Fitting a minibinder to the single-stranded DNA-binding protein of Mobiluncus mulieris

The site posed a mixed chemical problem. Strand backbone offered hydrogen bonds, aliphatic and aromatic side chains offered surfaces to bury, and arginines nearby needed water or polar partners. A 93-residue minibinder had to accommodate all three. Every structure and outcome here was computed, and none was measured.

Target sequence: MRIITNSQLFNGETGWVLATLTPISGLKPKTRGDETVKVNDKTVYRFPAKVLARGRDGQLHEANNVTIGILNPDAQMQPGGFYEFKGTILVTPYTSERTGNRVQYSLIVDDIAEKQAK

Starting binder: GKKEDFKELIKKLSKFFGLEFEVKSKKGKYKKISEKQIDKLSEKELKEILKENKKDLKALKELLQEEEILQNIFSEKEIKDIIKEIEKVLKNN

Folding the sequences together gives this model.
């Protein structure tokens, strides 16, 4: 089962925050076996950003049970900034024997944008 | 019945997450599902859909219980209500 939602529910102080230690560009297509993963005839690209979530203590903690696919092949990130999701988000929760059946989730997103400081 | 429980789950998930839902078919492809589309399913088609999505529904339940970002965005009551509907669907499968 896949959930189709929008970035506005998950952006802001309590939502997902993206960061990277090294520049991200030149994205590689996501594959399942020999096949390229697609959504609505658009290729999904692997997006190896770190996903952070704000805890109840107000600090950002890395979420290690999530992966990102992105539909914009030209998406880029630089170190030193925070980014957020833009557009539609597809959420697919799953379990895997490889991870000891700990719940995981896949996010497929339209794009990203740099977070604006207030 | 199974249809009513599944329709109620889709209705509450739409309210909770705000957009649309897809269910996995037998070959792993996703199809959009709405309350009206559920009404049109045969009993056989409904059983197949619930079977193919049983693991994903269990995973969604666990995500709702464990994921702090969801608990920051939605109230404990909202999360509990969705979990109860998931449990009804899983029990009737």
């Amino acid at each position: 089962m896949r959930i189709i939602t929008n970035s506005q529910l998950f952006n802001g102080e309590t939502g997902w925050v993206l960061a990277t230690l090294t520049p991200i560009s030149g994205l590689k297509p996501k594959t399942r076996g020999d096949e390229t993963v697609k959504v609505n005839d658009k290729t999904v690209y692997r997006f190896p950003a770190k996903v952070l979530a704000r805890g109840r203590d107000g600090q950002l903690h890395e979420a290690n049970n999530v992966t990102i696919g992105i539909l914009n092949p030209d998406a880029q990130m630089q170190p030193g900034g925070f980014y957020e999701f833009k557009g539609t988000i597809l959420v697919t929760p799953y379990t895997s024997e490889r991870t000891g059946n700990r719940v995981q989730y896949s996010l497929i997103v339209d794009d990203i944008a740099e977070k604006q400081a207030k | 019945g199974k249809k009513e429980d599944f329709k109620e789950l889709i209705k509450k998930l739409s309210k909770f997450f705000g957009l649309e839902f897809e269910v996995k078919s037998k070959k792993g492809k996703y199809k959009k599902i709405s309350e009206k589309q559920i009404d049109k399913l045969s009993e056989k088609e409904l059983k197949e859909i619930l079977k193919e999505n049983k693991k994903d529904l269990k995973a969604l339940k666990e995500l709702l219980q464990e994921e702090e970002i969801l608990q920051n965005i939605f109230s404990e009551k909202e999360i509990k209500d969705i979990i109860k509907e998931i449990e009804k669907v899983l029990k009737n499968n």

Each candidate carried swaps in the binder and was compared with the incumbent, the best design up to that point.

(1) F21Y+D56M+E62N+E67M altered binder residues touching target Met1 and Ile3 (Phe21), Met1 (Asp56), Val103 (Glu62) and Tyr105 (Glu67). The set amounted to a large downgrade in predicted binding. No reliable complex emerged. Removing Asp56's hydrogen bond to the Met1 backbone may have contributed, but no swap was isolated.

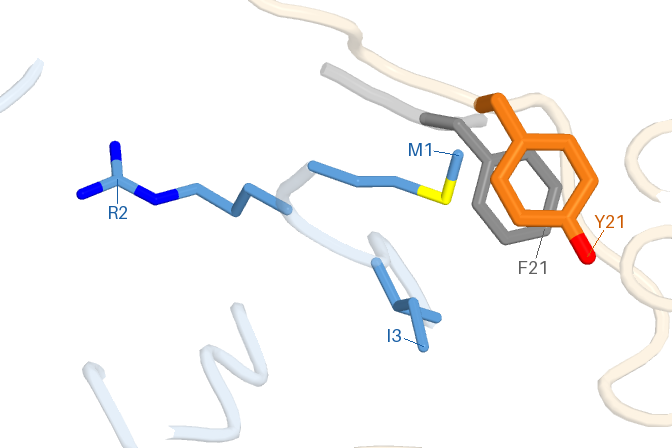
F21Y beside target Met1, Arg2 and Ile3, with the old side chain gray, the new one orange and target residues blue. Only one of the repeated predictions is pictured each time, with dashes for its possible hydrogen bonds; the text follows the consensus of the predictions, so the two can differ.

(2) L60M replaced a leucine in the binder's third helix that lay against target Ile3 and Pro93. Here, predicted binding got far worse. The binder could not be placed with confidence. Methionine is also nonpolar, so its slimmer, more flexible shape was a plausible cause.

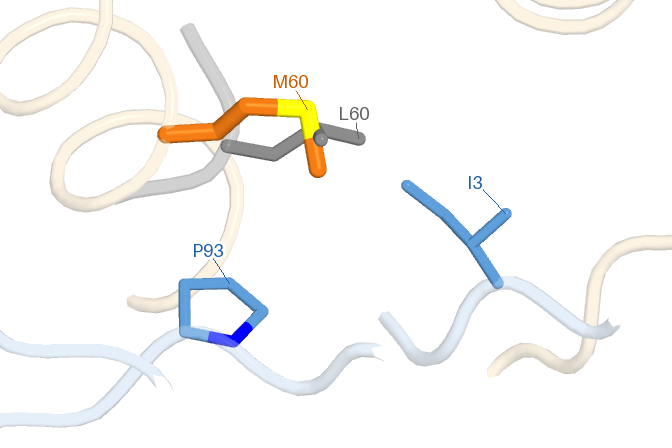
L60M with target Ile3 and Pro93.

(3) E22D+K32L+L63Y+Q71D changed Glu22, which paired backbones and formed a salt bridge with target Arg2, and Lys32, which grazed target Ile4. Leu63 had met target Tyr105, and Gln71 had hydrogen-bonded to target Arg56. This binder was predicted to underperform the incumbent badly. Its placement was uncertain, leaving aspartate's shorter reach as one suspect among several.

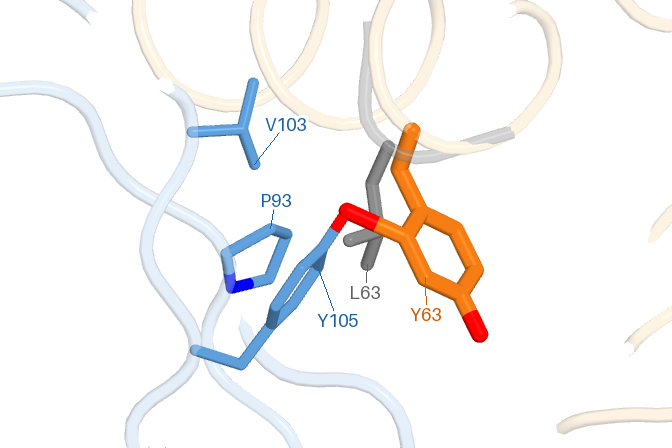
L63Y with target Pro93, Val103 and Tyr105.

(4) F21W+E67I+I69Y replaced side chains resting on target Met1 and Ile3, Tyr105, and Gly15 and Trp16, respectively. Modelling put the candidate far below the incumbent. No dependable arrangement was found, perhaps because two enlarged side chains crowded the interface.

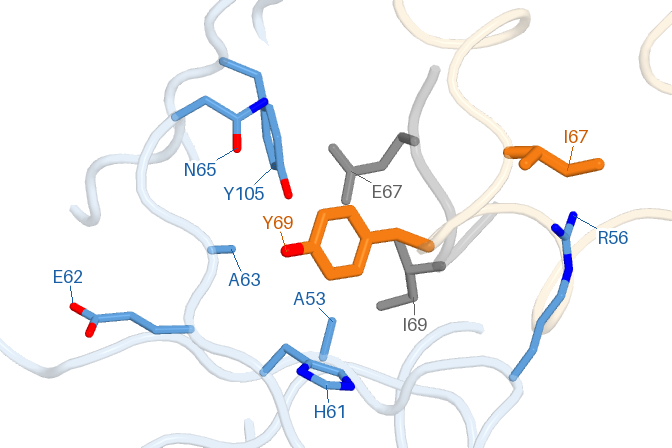
I69Y and E67I, laid onto the earlier design's pose, near target Ala53, His61, Asn65 and Tyr105.

(5) L60F+L63I+E67T changed Leu60, against target Ile3 and Pro93, and Leu63 and Glu67, both against target Tyr105. The expected affinity trailed the incumbent's by a wide margin. Without a trustworthy complex, this candidate alone could not show which swap was responsible.

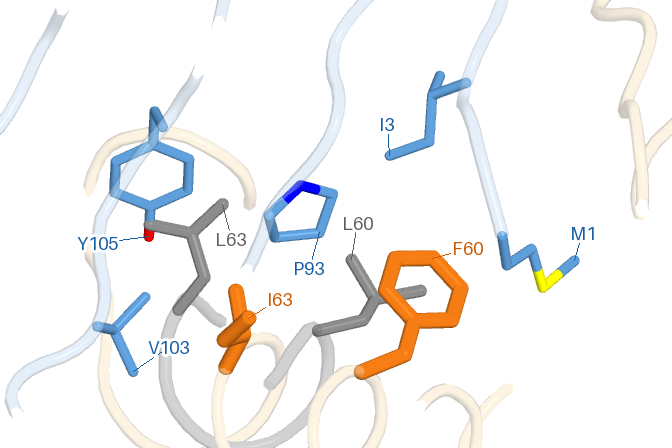
L63I and L60F among target Met1, Ile3, Pro93, Val103 and Tyr105.

(6) L63I, now alone, replaced the leucine on target Tyr105 with its isomer. Carrying it, the binder was severely impaired in predicted binding. Its position was again unresolved. Isoleucine branches closer to the backbone, which may have spoiled the fit or strained the helix. This swap could by itself account for candidate 5, leaving L60F unjudged.

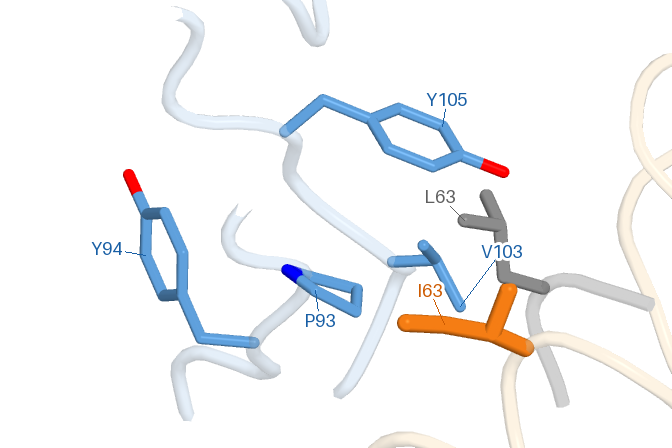
L63I with target Pro93, Tyr94, Val103 and Tyr105.

(7) L57Q put an amide where a third-helix leucine had touched target Met1. It was a major downgrade to modelled binding. No credible complex remained. A polar group probably made a poor cover for the methionine, although it might also have unsettled the binder's own core.

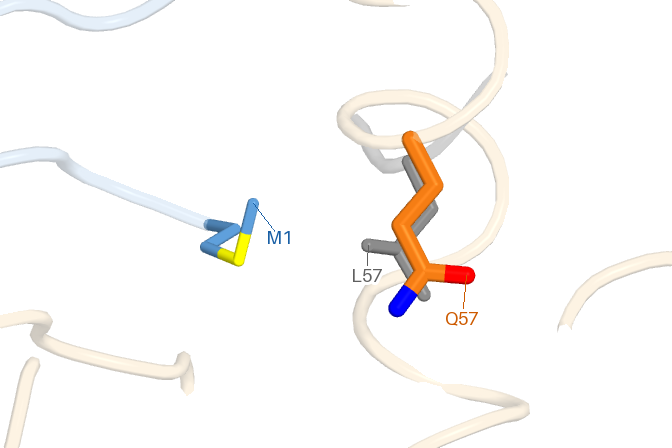
L57Q beside target Met1.

(8) F17M+F21L+E67D+I69D altered contacts with target Phe10 (Phe17), Met1 and Ile3 (Phe21), Tyr105 (Glu67), and Gly15 and Trp16 (Ile69). With these, predicted binding got worse. Binder Met17 and Leu21 lay on target Ile3, Asp67 hydrogen-bonded to target Asn65 and Tyr105, and Asp69 to target His61. Binder positions 17 and 70 both left target Phe10, suggesting that the new polar bonds did not repay the lost nonpolar burial.

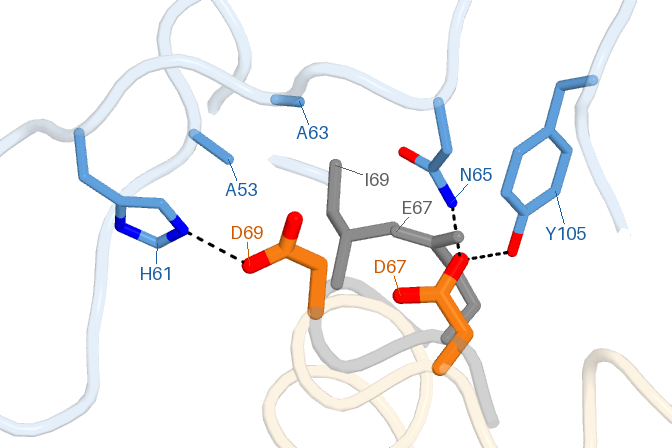
I69D and E67D near target Ala53, His61, Asn65 and Tyr105, with the old binder laid onto the new pose.

(9) F17N+E20D+I73D replaced Phe17 and Ile73, both on target Phe10, and Glu20, which paired backbones with target Ile4. The resulting binder was predicted to fall well short of the incumbent. It had no convincing placement. Two polar replacements beside an aromatic ring offered a likely, though unisolated, explanation.

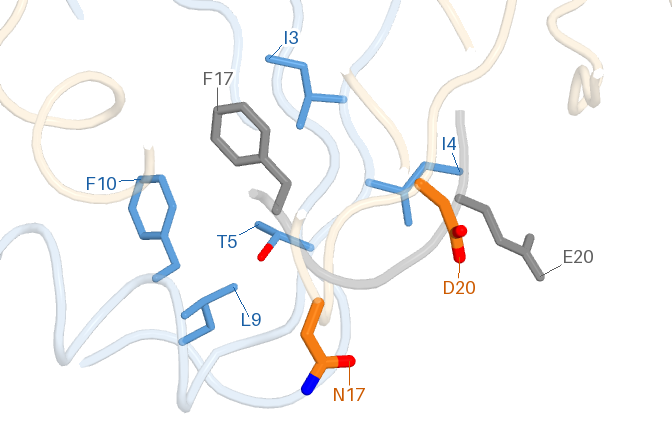
E20D and F17N with target Ile3, Ile4, Thr5 and Phe10.

(10) A59S added a hydroxyl to a third-helix alanine nestled against target Pro93 and Tyr94. The computation ranked it below the incumbent. The complex was too uncertain to read contacts from. Burying a hydroxyl may have been costly, and serine also favors helices less than alanine does.

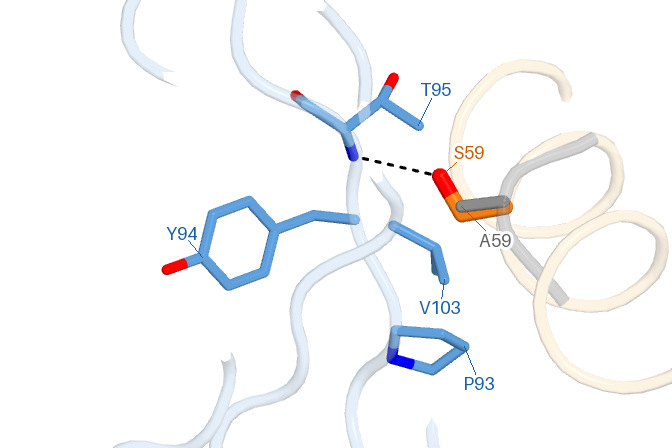
A59S with target Pro93, Tyr94, Thr95 and Val103.

(11) Y30R+Q71F+N72H+I73L changed Tyr30, against target Met1 and Arg2, and Ile73, against target Phe10. Gln71 and Asn72 had hydrogen-bonded to target Arg56 and the Arg54 backbone, respectively. Predicted affinity lagged far behind the incumbent's. No binding geometry could be trusted. Placing arginine beside target Arg2 may have caused repulsion, but the four effects were inseparable.

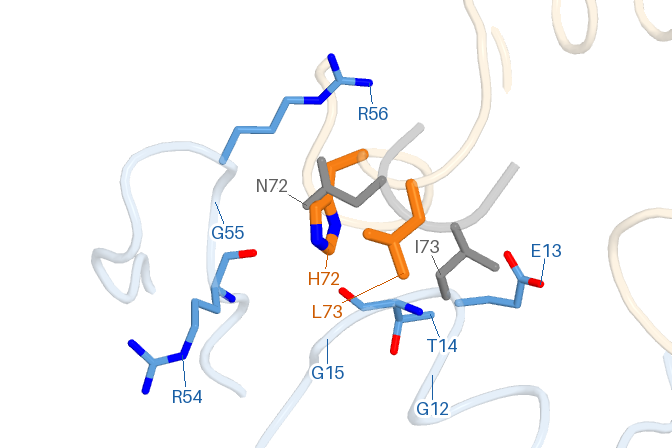
N72H and I73L near target Thr14, Gly15, Arg54 and Arg56.

(12) E22Q+L57D+A59Q altered the salt-bridge partner of target Arg2, the leucine on target Met1, and the alanine on target Pro93 and Tyr94. So modified, the binder was greatly weakened in the prediction. It found no well-defined position. The result agreed with the earlier polar swaps at 57 and 59, so the missing charge at 22 could not be judged separately.

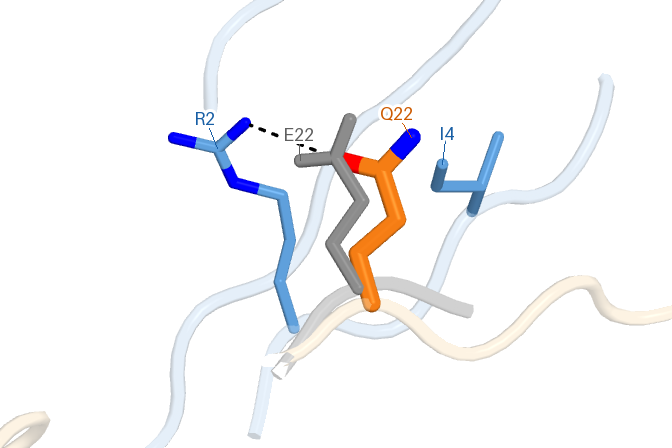
E22Q with target Arg2 and Ile4.

(13) L70F replaced a leucine in the binder's fourth helix that touched target Phe10. This counted as an upgrade to predicted binding. The new ring kept that contact and reached target Trp16, while binder Leu63 gained target Val103 and Glu67 formed a salt bridge with target Arg102. A broader aromatic face probably filled this nonpolar patch better. The candidate became the incumbent.

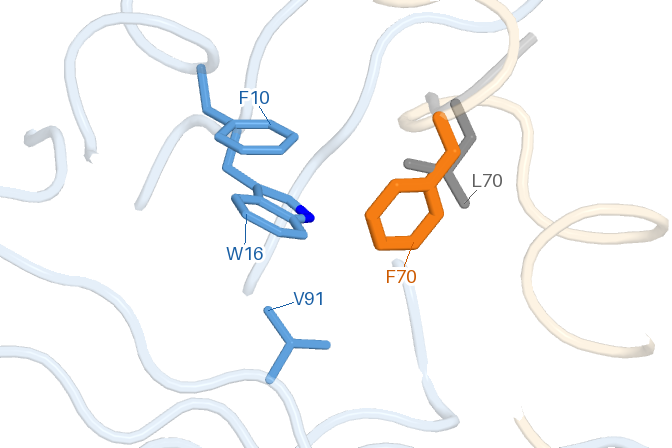
L70F with target Phe10, Trp16 and Val91.

(14) F21L+K27D+E67D changed Phe21, on target Met1 and Ile3, and Lys27, which had no lasting target contact. Glu67 had engaged target Asn65, Arg102 and Tyr105. For this trio, predicted binding got better. Leu21 kept both neighbors and Asp27 stayed clear of the target. Asp67 gave up the Asn65 bond and the salt bridge but hydrogen-bonded to Tyr105, which the shorter acid may have suited. No swap earned sole credit, though their return here pointed suspicion in candidate 8 away from F21L and E67D. All three swaps were carried forward.

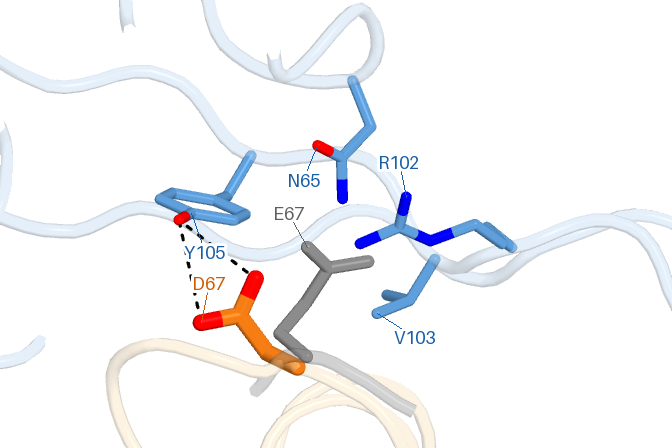
E67D with target Asn65, Arg102, Val103 and Tyr105.

(15) G1S+Q37K+I69P altered two residues without steady target contacts, along with Ile69, which now touched target Phe10, Gly15, Trp16 and Ala53. This binder roughly matched the incumbent in predicted binding. Pro69 retained Trp16 and Ala53, and binder Asp67 gained a hydrogen bond to target Asn65, but binder Phe70 left target Phe10. Gains and losses apparently balanced, and the incumbent stayed.

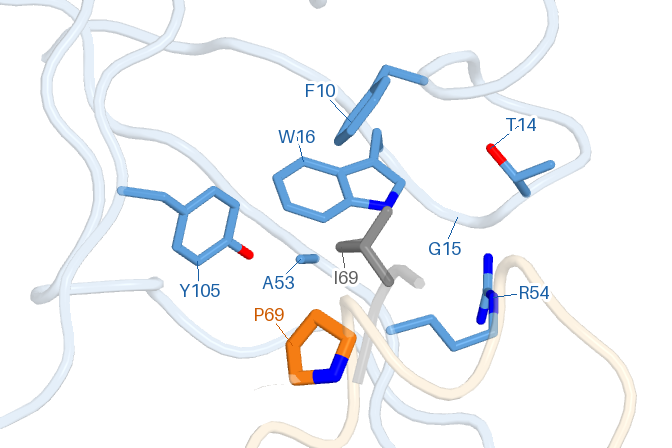
I69P with target Phe10, Gly15, Trp16 and Ala53.

(16) N53S+D56Y+F70M replaced two residues hydrogen-bonded to the target's Met1 backbone and the ring lying on target Phe10, Trp16 and Val91. The prediction placed it far beneath the incumbent. No reliable docking remained. Disturbing either the polar hold on the target's N-terminus or the aromatic patch could have been responsible.

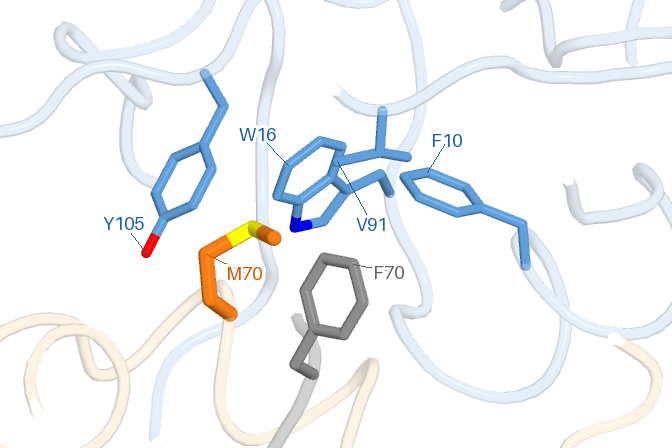
F70M with target Phe10, Trp16, Val91 and Tyr105.

(17) L63G+D67R+F74R changed Leu63, on target Pro93, Val103 and Tyr105; Asp67, bonded to Tyr105; and Phe74, on target Phe10. The computed affinity trailed that of the incumbent. The binder shifted, Gly63 only skimmed Val103 and Tyr105, and Arg67 held no steady contact. Arg74 formed a salt bridge with target Glu13, which seemingly could not offset the lost packing.

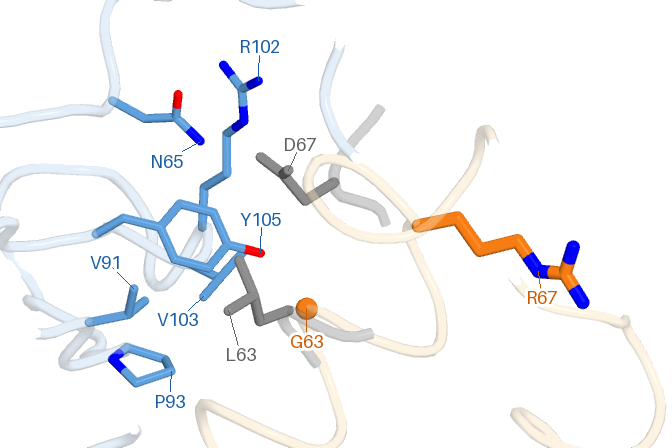
L63G and D67R near target Pro93, Arg102, Val103 and Tyr105.

(18) I33L+L60F+I69P+I73L changed Ile33, which had no steady target contact; Leu60, on target Ile3; Ile69, on target Phe10, Gly15, Trp16 and Ala53; and Ile73, on target Phe10 and Thr14. Carrying these, the binder was improved in predicted binding. Phe60 spanned target Met1, Ile3 and Pro93, Pro69 met target Trp16 and Ala63, and Leu73 covered target Leu9, Phe10 and Trp16. Leu33 stayed off the interface. Binder Phe70 left Phe10 and Trp16 and gained target Tyr105. Fuller nonpolar packing plausibly explained the gain, although no swap was isolated. All four entered the new incumbent.

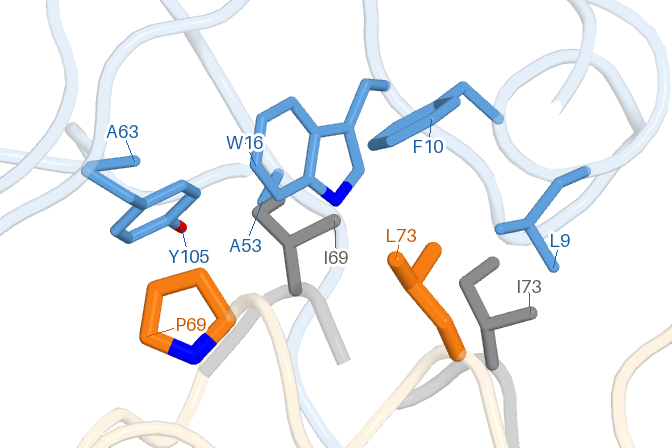
I69P and I73L near target Leu9, Phe10, Trp16 and Ala63, with the old binder laid onto the new pose.

(19) E62M replaced a third-helix glutamate that touched target Val103. It was an essentially neutral swap for predicted binding. Met62 kept Val103 and added target Thr95, suggesting that either long side chain could serve here. The incumbent was retained.

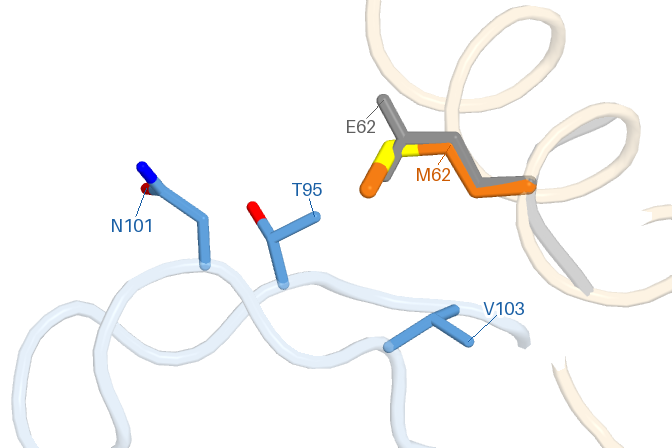
E62M with target Thr95, Asn101 and Val103.

Candidate 18 was the best design overall, with a confidently modelled interface and predicted binding far better than the starting binder's. It carried F21L+K27D+I33L+L60F+E67D+I69P+L70F+I73L.

Final binder: GKKEDFKELIKKLSKFFGLELEVKSKDGKYKKLSEKQIDKLSEKELKEILKENKKDLKAFKELLQEDEPFQNLFSEKEIKDIIKEIEKVLKNN

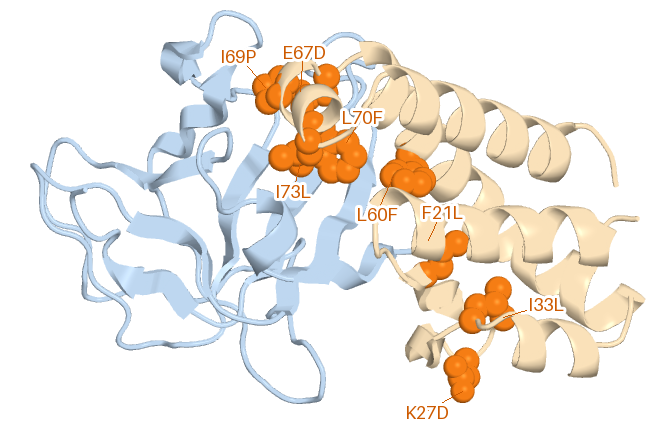
The whole final complex, with the target pale blue, the binder pale orange and side chains that differ from the start as orange spheres.

The predictions favored a binder that held the target's N-terminal strand. Binder Glu20 and Glu22 paired backbones with target Ile4 and Arg2, Glu22 added a salt bridge, and Asn53 and Asp56 hydrogen-bonded to the Met1 backbone. These persisted into the best design, though none was tested alone.

Around that anchor, the predictions favored closely fitted nonpolar side chains: binder Leu21, Leu57 and Phe60 around target Met1, a small Ala59 against target Pro93 and Tyr94, and Leu63 against target Pro93 and Tyr105. Phenylalanine at binder position 70 was the only gain traced to one swap, and it ended on target Val91 and Tyr105. Binder Pro69 and Leu73 covered target Trp16, with Leu73 also on Leu9 and Phe10, while Asp67 hydrogen-bonded to target Asn65 and Tyr105. Binder position 62 accepted glutamate or methionine.

The predictions argued against polar side chains at binder positions 57 and 59, methionine at 60 and isoleucine at 63, and less directly against polar groups on the target's Phe10 patch. Even among nonpolar residues, shape appeared to matter.